Side-chain swaps in a nanobody designed against a YdhG-like protein

The target is a YdhG-like domain-containing protein from Chloroflexota: MAENNHQTFEAFLIHYPVSVQKLARNARTLIQAAMPASVEQFDPSANLIAYGLDRSYKGLVCGITLHKAYINIMFAQGASLPDPQGLLQGTGKLARHIRVERMADLEAPEIRSLLETALQRKTQ

The starting nanobody, numbered sequentially along its chain, is: QVQLVESGGGLVQAEGSLRLSCLVSGDISFIFEWGWYRQAPGKQREFVARIIVFNSIEYADSVRGRFTISKDNSKKTLYLQMGSLQPEDTAVYYCRLDSFADYWGQGTQVTVSS

The site spans several target strands and their neighboring loops and helices, from Gln41 and Asp43 past Tyr57 to Lys93 and His97. All structures and outcomes here are computer predictions, not measurements. Each mutant is built on and compared with the current lead, initially the starting design.

The first mutant combines S29V, F54N and R96A. Binder Ser29 hydrogen-bonds to target Asn47 and His67, Phe54 fills a patch including target Gln41, Asp43, Ala50 and Leu60, and binder Arg96 grazes target Lys93. The modelled interaction gets much weaker, with no reliable placement. Losing the large nonpolar ring is one plausible cause.

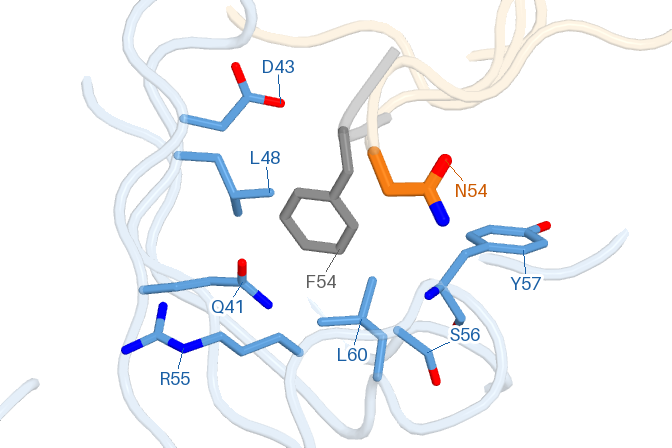
F54N overlaid on the earlier pose near target Gln41, Asp43 and Leu60, with the old side chain gray, the new one orange and target residues blue. The close-ups each come from a single predicted structure, whose polar contacts are dashed; the text counts only contacts that most of the models share.

Next come F30Y and F100L. In CDR1, Phe30 rests on target Ala46, Leu48 and Thr65. In CDR3, Phe100 lies against target Met74 and Ala95 to His97, with backbone hydrogen bonds to Thr91 and Gly92. The pair is predicted to be tolerated, without gain, and is not kept. Tyr30 hydrogen-bonds to target Leu66 and His67, perhaps offsetting the faint contact made by Leu100.

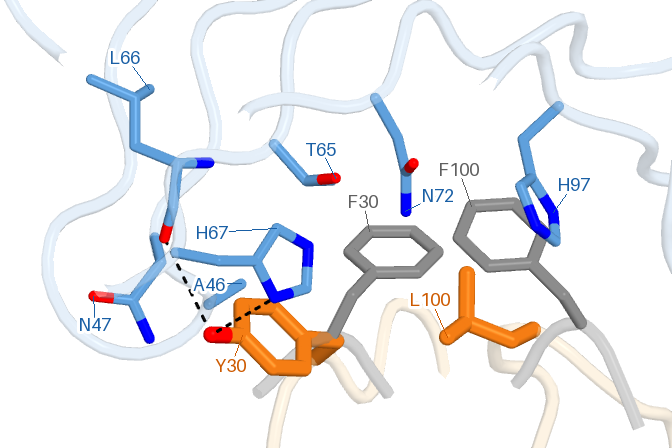
F30Y and F100L with target Thr65, His67 and His97.

F54N with F100Q puts amides in place of the rings against target Ala50 and Met74. This is computed to be highly unfavorable, and no dependable pose emerges. Both patches probably need more nonpolar surface than an amide offers.

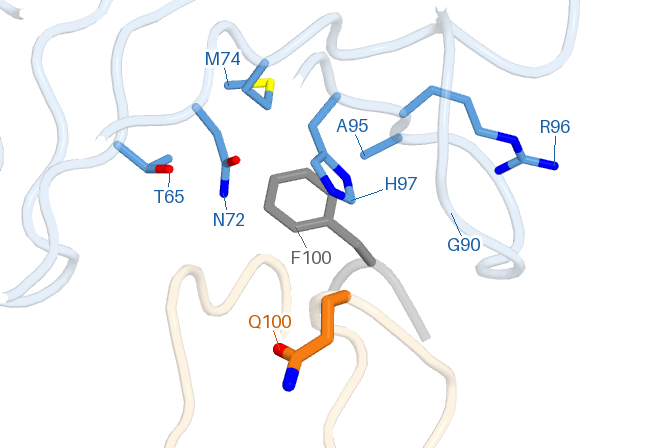
F100Q overlaid on the earlier pose, near target Met74, Ala95 and His97.

F32Y and R96Q alter the binder's ring against target Tyr57 and its arginine near target Lys93. The modelled interaction gets stronger, and this mutant becomes the current lead. Tyr32 keeps the packing and adds a hydrogen bond to Tyr57. Lys93 gains a salt bridge with binder Glu33 and hydrogen bonds with binder Tyr37 and Asp98. Removing a nearby positive charge may let the lysine settle, although neither swap is tested alone.

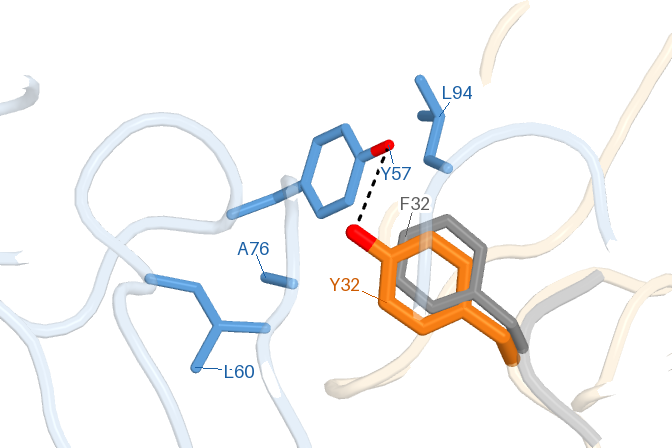
F32Y beside target Tyr57 and Leu94.

F30Y is then paired with F54K, changing the rings that touch target Ala46 and Leu60, respectively. The mutant is predicted to bind far more weakly and cannot be placed with confidence. Since Tyr30 was tolerated earlier, the likelier problem is lysine's charge in a partly nonpolar patch.

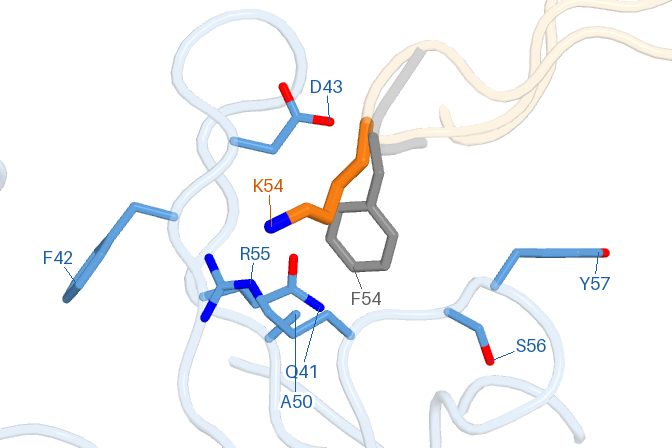
F54K overlaid on the earlier pose, near target Gln41, Asp43 and Tyr57.

S99P and F100Y change adjacent CDR3 residues: Ser99 skims target Gly92 and Ala95, while Phe100 packs against target Asn72, Met74 and His97. The combination is predicted to be severely damaging, leaving the pose unresolved. Proline may bend the loop away from its backbone hydrogen bonds, though this mutant cannot separate the swaps.

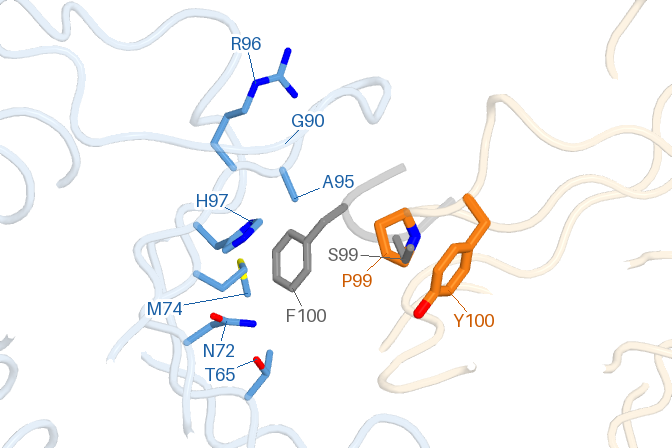
S99P and F100Y overlaid on the earlier pose, near target Met74 and His97.

D98S and F100H replace the aspartate bonded to the target Lys93 backbone and the ring on target Met74. The modelled interaction weakens. Ser98 makes no lasting contact, His100 packs only against target His97, and binder Glu33 and Tyr37 release Lys93. The smaller, more polar ring probably covers its patch poorly.

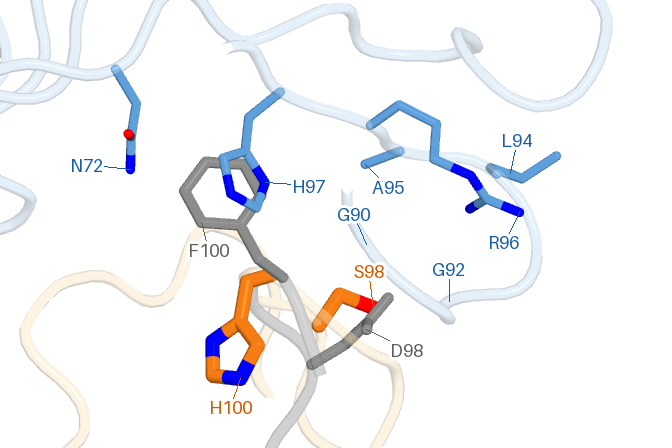
D98S and F100H near target Gly92, Ala95 and His97.

E33D and I52V each remove one carbon, from the binder's salt-bridge partner for target Lys93 and from a side chain on target Tyr57. The result is computed to be unfavorable. Val52 still touches Tyr57, but Asp33 loses the salt bridge, suggesting that the acid needs glutamate's reach.

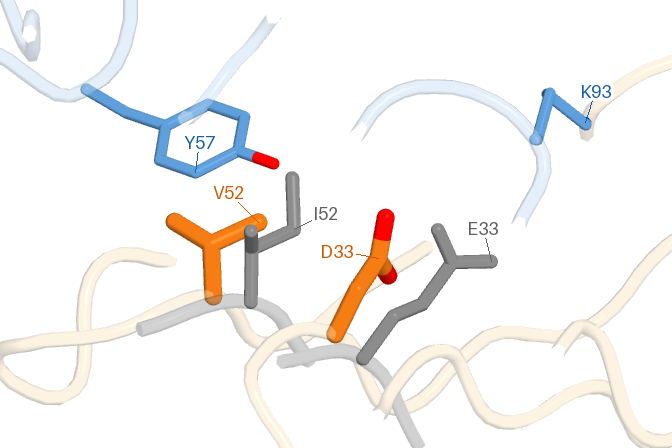
E33D and I52V with target Lys93 and Tyr57.

S29H and F100H affect the binder's hydrogen bonds to target Asn47 and His67 and its packing around target Met74. Weaker binding is predicted. The nanobody shifts, bringing His29 against target His97 and His100 against target Leu94, and the Glu33 salt bridge breaks. Altering two anchors at once may let it slide.

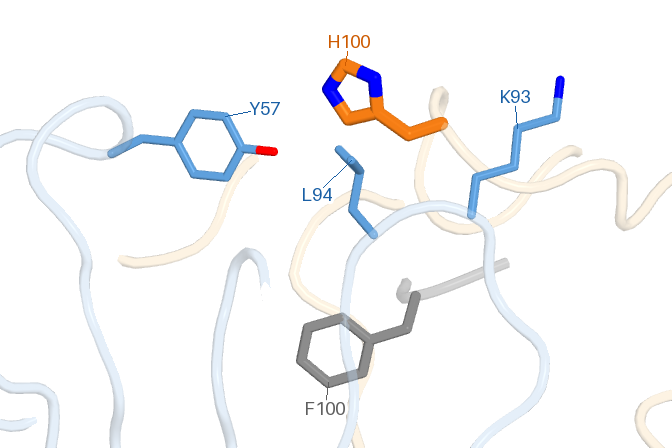
F100H near target Lys93 and Leu94, with the old binder overlaid on the new pose.

In CDR2, V53A and F54V trim the side chains that touch target Leu48 and the patch around target Ala50. The modelled interaction becomes far weaker, and no convincing complex forms. The smaller residues probably leave too much of this surface uncovered.

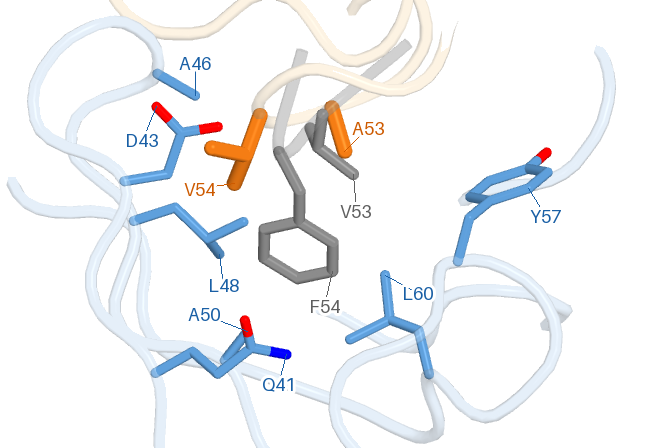
V53A and F54V overlaid on the earlier pose, near target Leu48, Ala50 and Leu60.

F30G removes the ring on target Ala46, Leu48, Thr65 and Met74, while F54Y adds a hydroxyl to the ring near target Gln41. Together they are predicted to be damaging. Gly30 makes only a backbone hydrogen bond to Ala46. Tyr54 hydrogen-bonds to Gln41 but loses the backbone bond to target Asp43. The new bonds apparently do not repay the lost contacts.

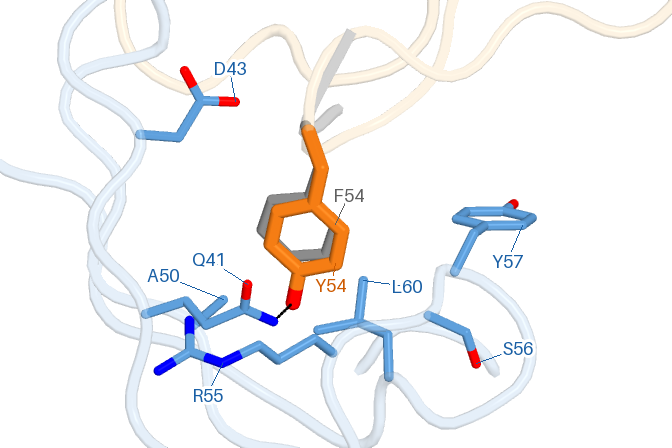
F54Y with target Gln41, Ala50 and Arg55.

Another mutant carries S29D, I31S and F54L. Binder Ser29 bonds to target Asn47 and His67, Ile31 brushes target Ala46, and Phe54 occupies the patch by target Gln41. It is predicted to bind more tightly and becomes the current lead. Asp29 forms a salt bridge with target Arg99 and a hydrogen bond with target Tyr70, while Ser31 remains peripheral. Leu54 packs against target Gln41 and Ala50 and keeps the backbone bond to Asp43. Leucine thus seems sufficient here, and the gain may come from the new charge pair.

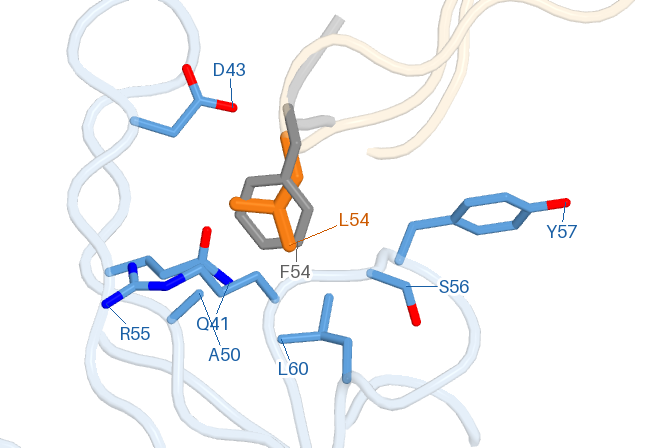
F54L with target Gln41, Asp43 and Ala50.

I52V, L54K and D102S change binder residues that touch target Tyr57, Gln41 and, faintly, Lys93, respectively. The set is computed to be strongly unfavorable, with no trustworthy pose. Lysine at 54 is again the suspect, as Val52 previously kept its contact.

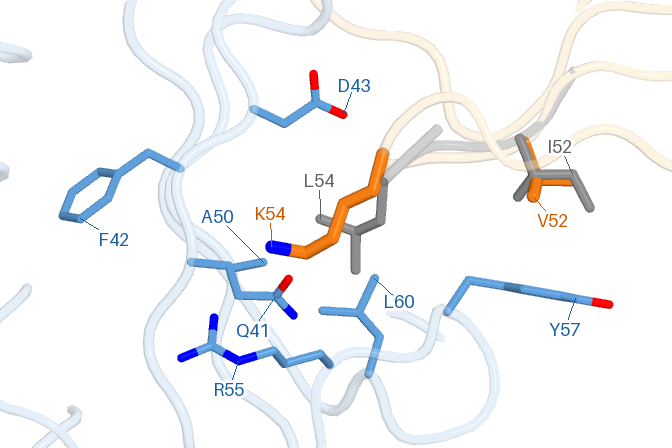
I52V and L54K overlaid on the earlier pose, near target Gln41, Asp43 and Tyr57.

F100Y and A101G modify the ring on target Met74 and His97 and an alanine that grazes target Thr91 and Gly92. The modelled interaction is essentially unchanged, so the current lead stays. Tyr100 hydrogen-bonds to target Thr65 and packs against Asn72 and His97, perhaps compensating for lost backbone bonds. This tolerance points to proline as the main problem in the earlier S99P mutant.

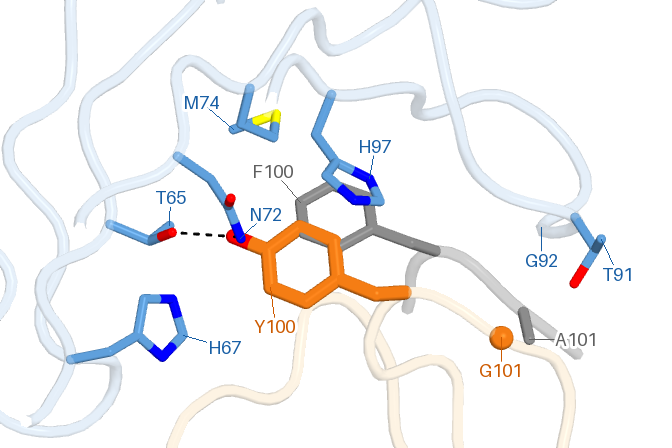
F100Y and A101G with target Thr65, Thr91 and His97.

I28V and S99D involve binder Ile28, which has no persistent target contact, and Ser99, which lies lightly against target Gly92 and Ala95. The pair is predicted to be advantageous and becomes the current lead. Neither new residue touches the target consistently, so the contacts do not explain the gain.

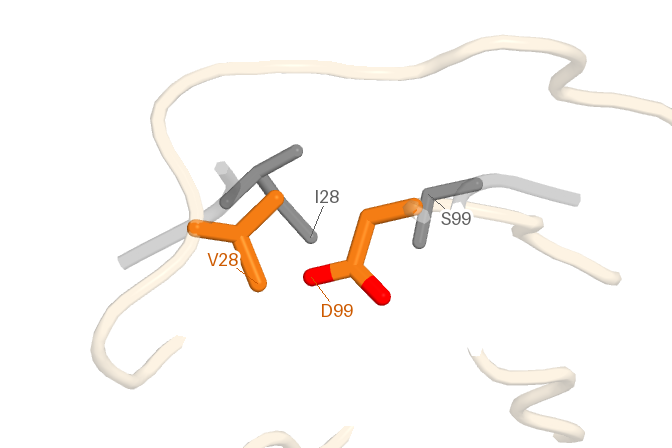
I28V and S99D, with no target residue close enough to be drawn.

L54Y and F100H replace the leucine on target Gln41 and Leu60 and the ring on target Met74. The mutant is predicted to bind much more weakly. Tyr54 packs broadly and keeps the backbone bond to target Asp43, but His100 retains only target His97, and binder Tyr32 loses target Met74. Histidine is the likelier cause, since every mutant carrying it at 100 falls behind.

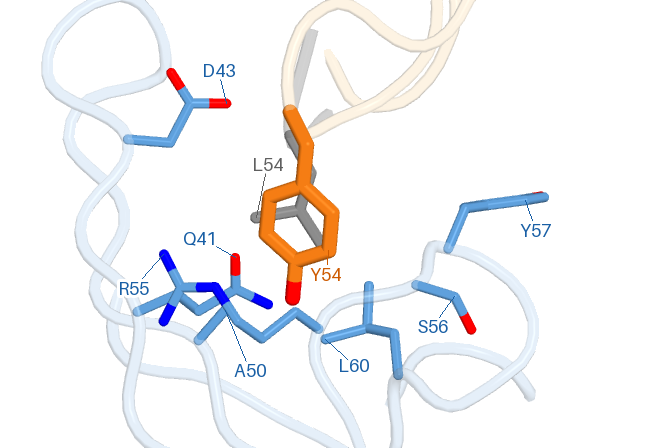
L54Y with target Gln41, Asp43 and Tyr57.

The best design carries I28V, S29D, I31S, F32Y, F54L, R96Q and S99D. Its modelled interaction is much stronger than the starting design's, though the interface is predicted with only moderate confidence. Its sequence is: QVQLVESGGGLVQAEGSLRLSCLVSGDVDFSYEWGWYRQAPGKQREFVARIIVLNSIEYADSVRGRFTISKDNSKKTLYLQMGSLQPEDTAVYYCQLDDFADYWGQGTQVTVSS

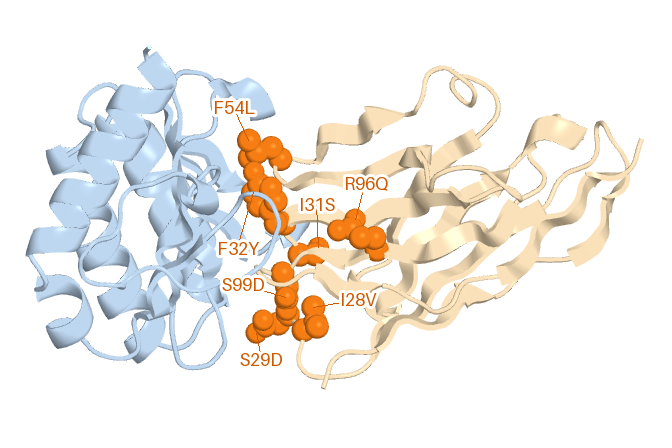
The final complex, with the target pale blue, the binder pale orange and side chains that differ from the start as orange spheres.

The predictions favor nonpolar anchors bordered by hydrogen bonds, with the caution that every swap was tested alongside others. Binder position 54 suits leucine or phenylalanine, packing near target Gln41 and Leu60 while its backbone bonds to Asp43. Position 100 favors phenylalanine against target Met74 and Ala95 to His97, with tyrosine or leucine tolerated in the pairs tried. An aromatic ring suits position 30, near target Thr65, and tyrosine at 32 joins binder Ile52 and Val53 around target Tyr57.

Aspartate fits at binder position 29, although its partner varies and is target His67 in the final model. Glu33 and Asp98 appear worth keeping, even though their bonds to target Lys93 are not among the final model's main contacts. The predictions argue against asparagine, lysine, valine or tyrosine at 54, histidine or glutamine at 100, proline at 99 and glycine at 30.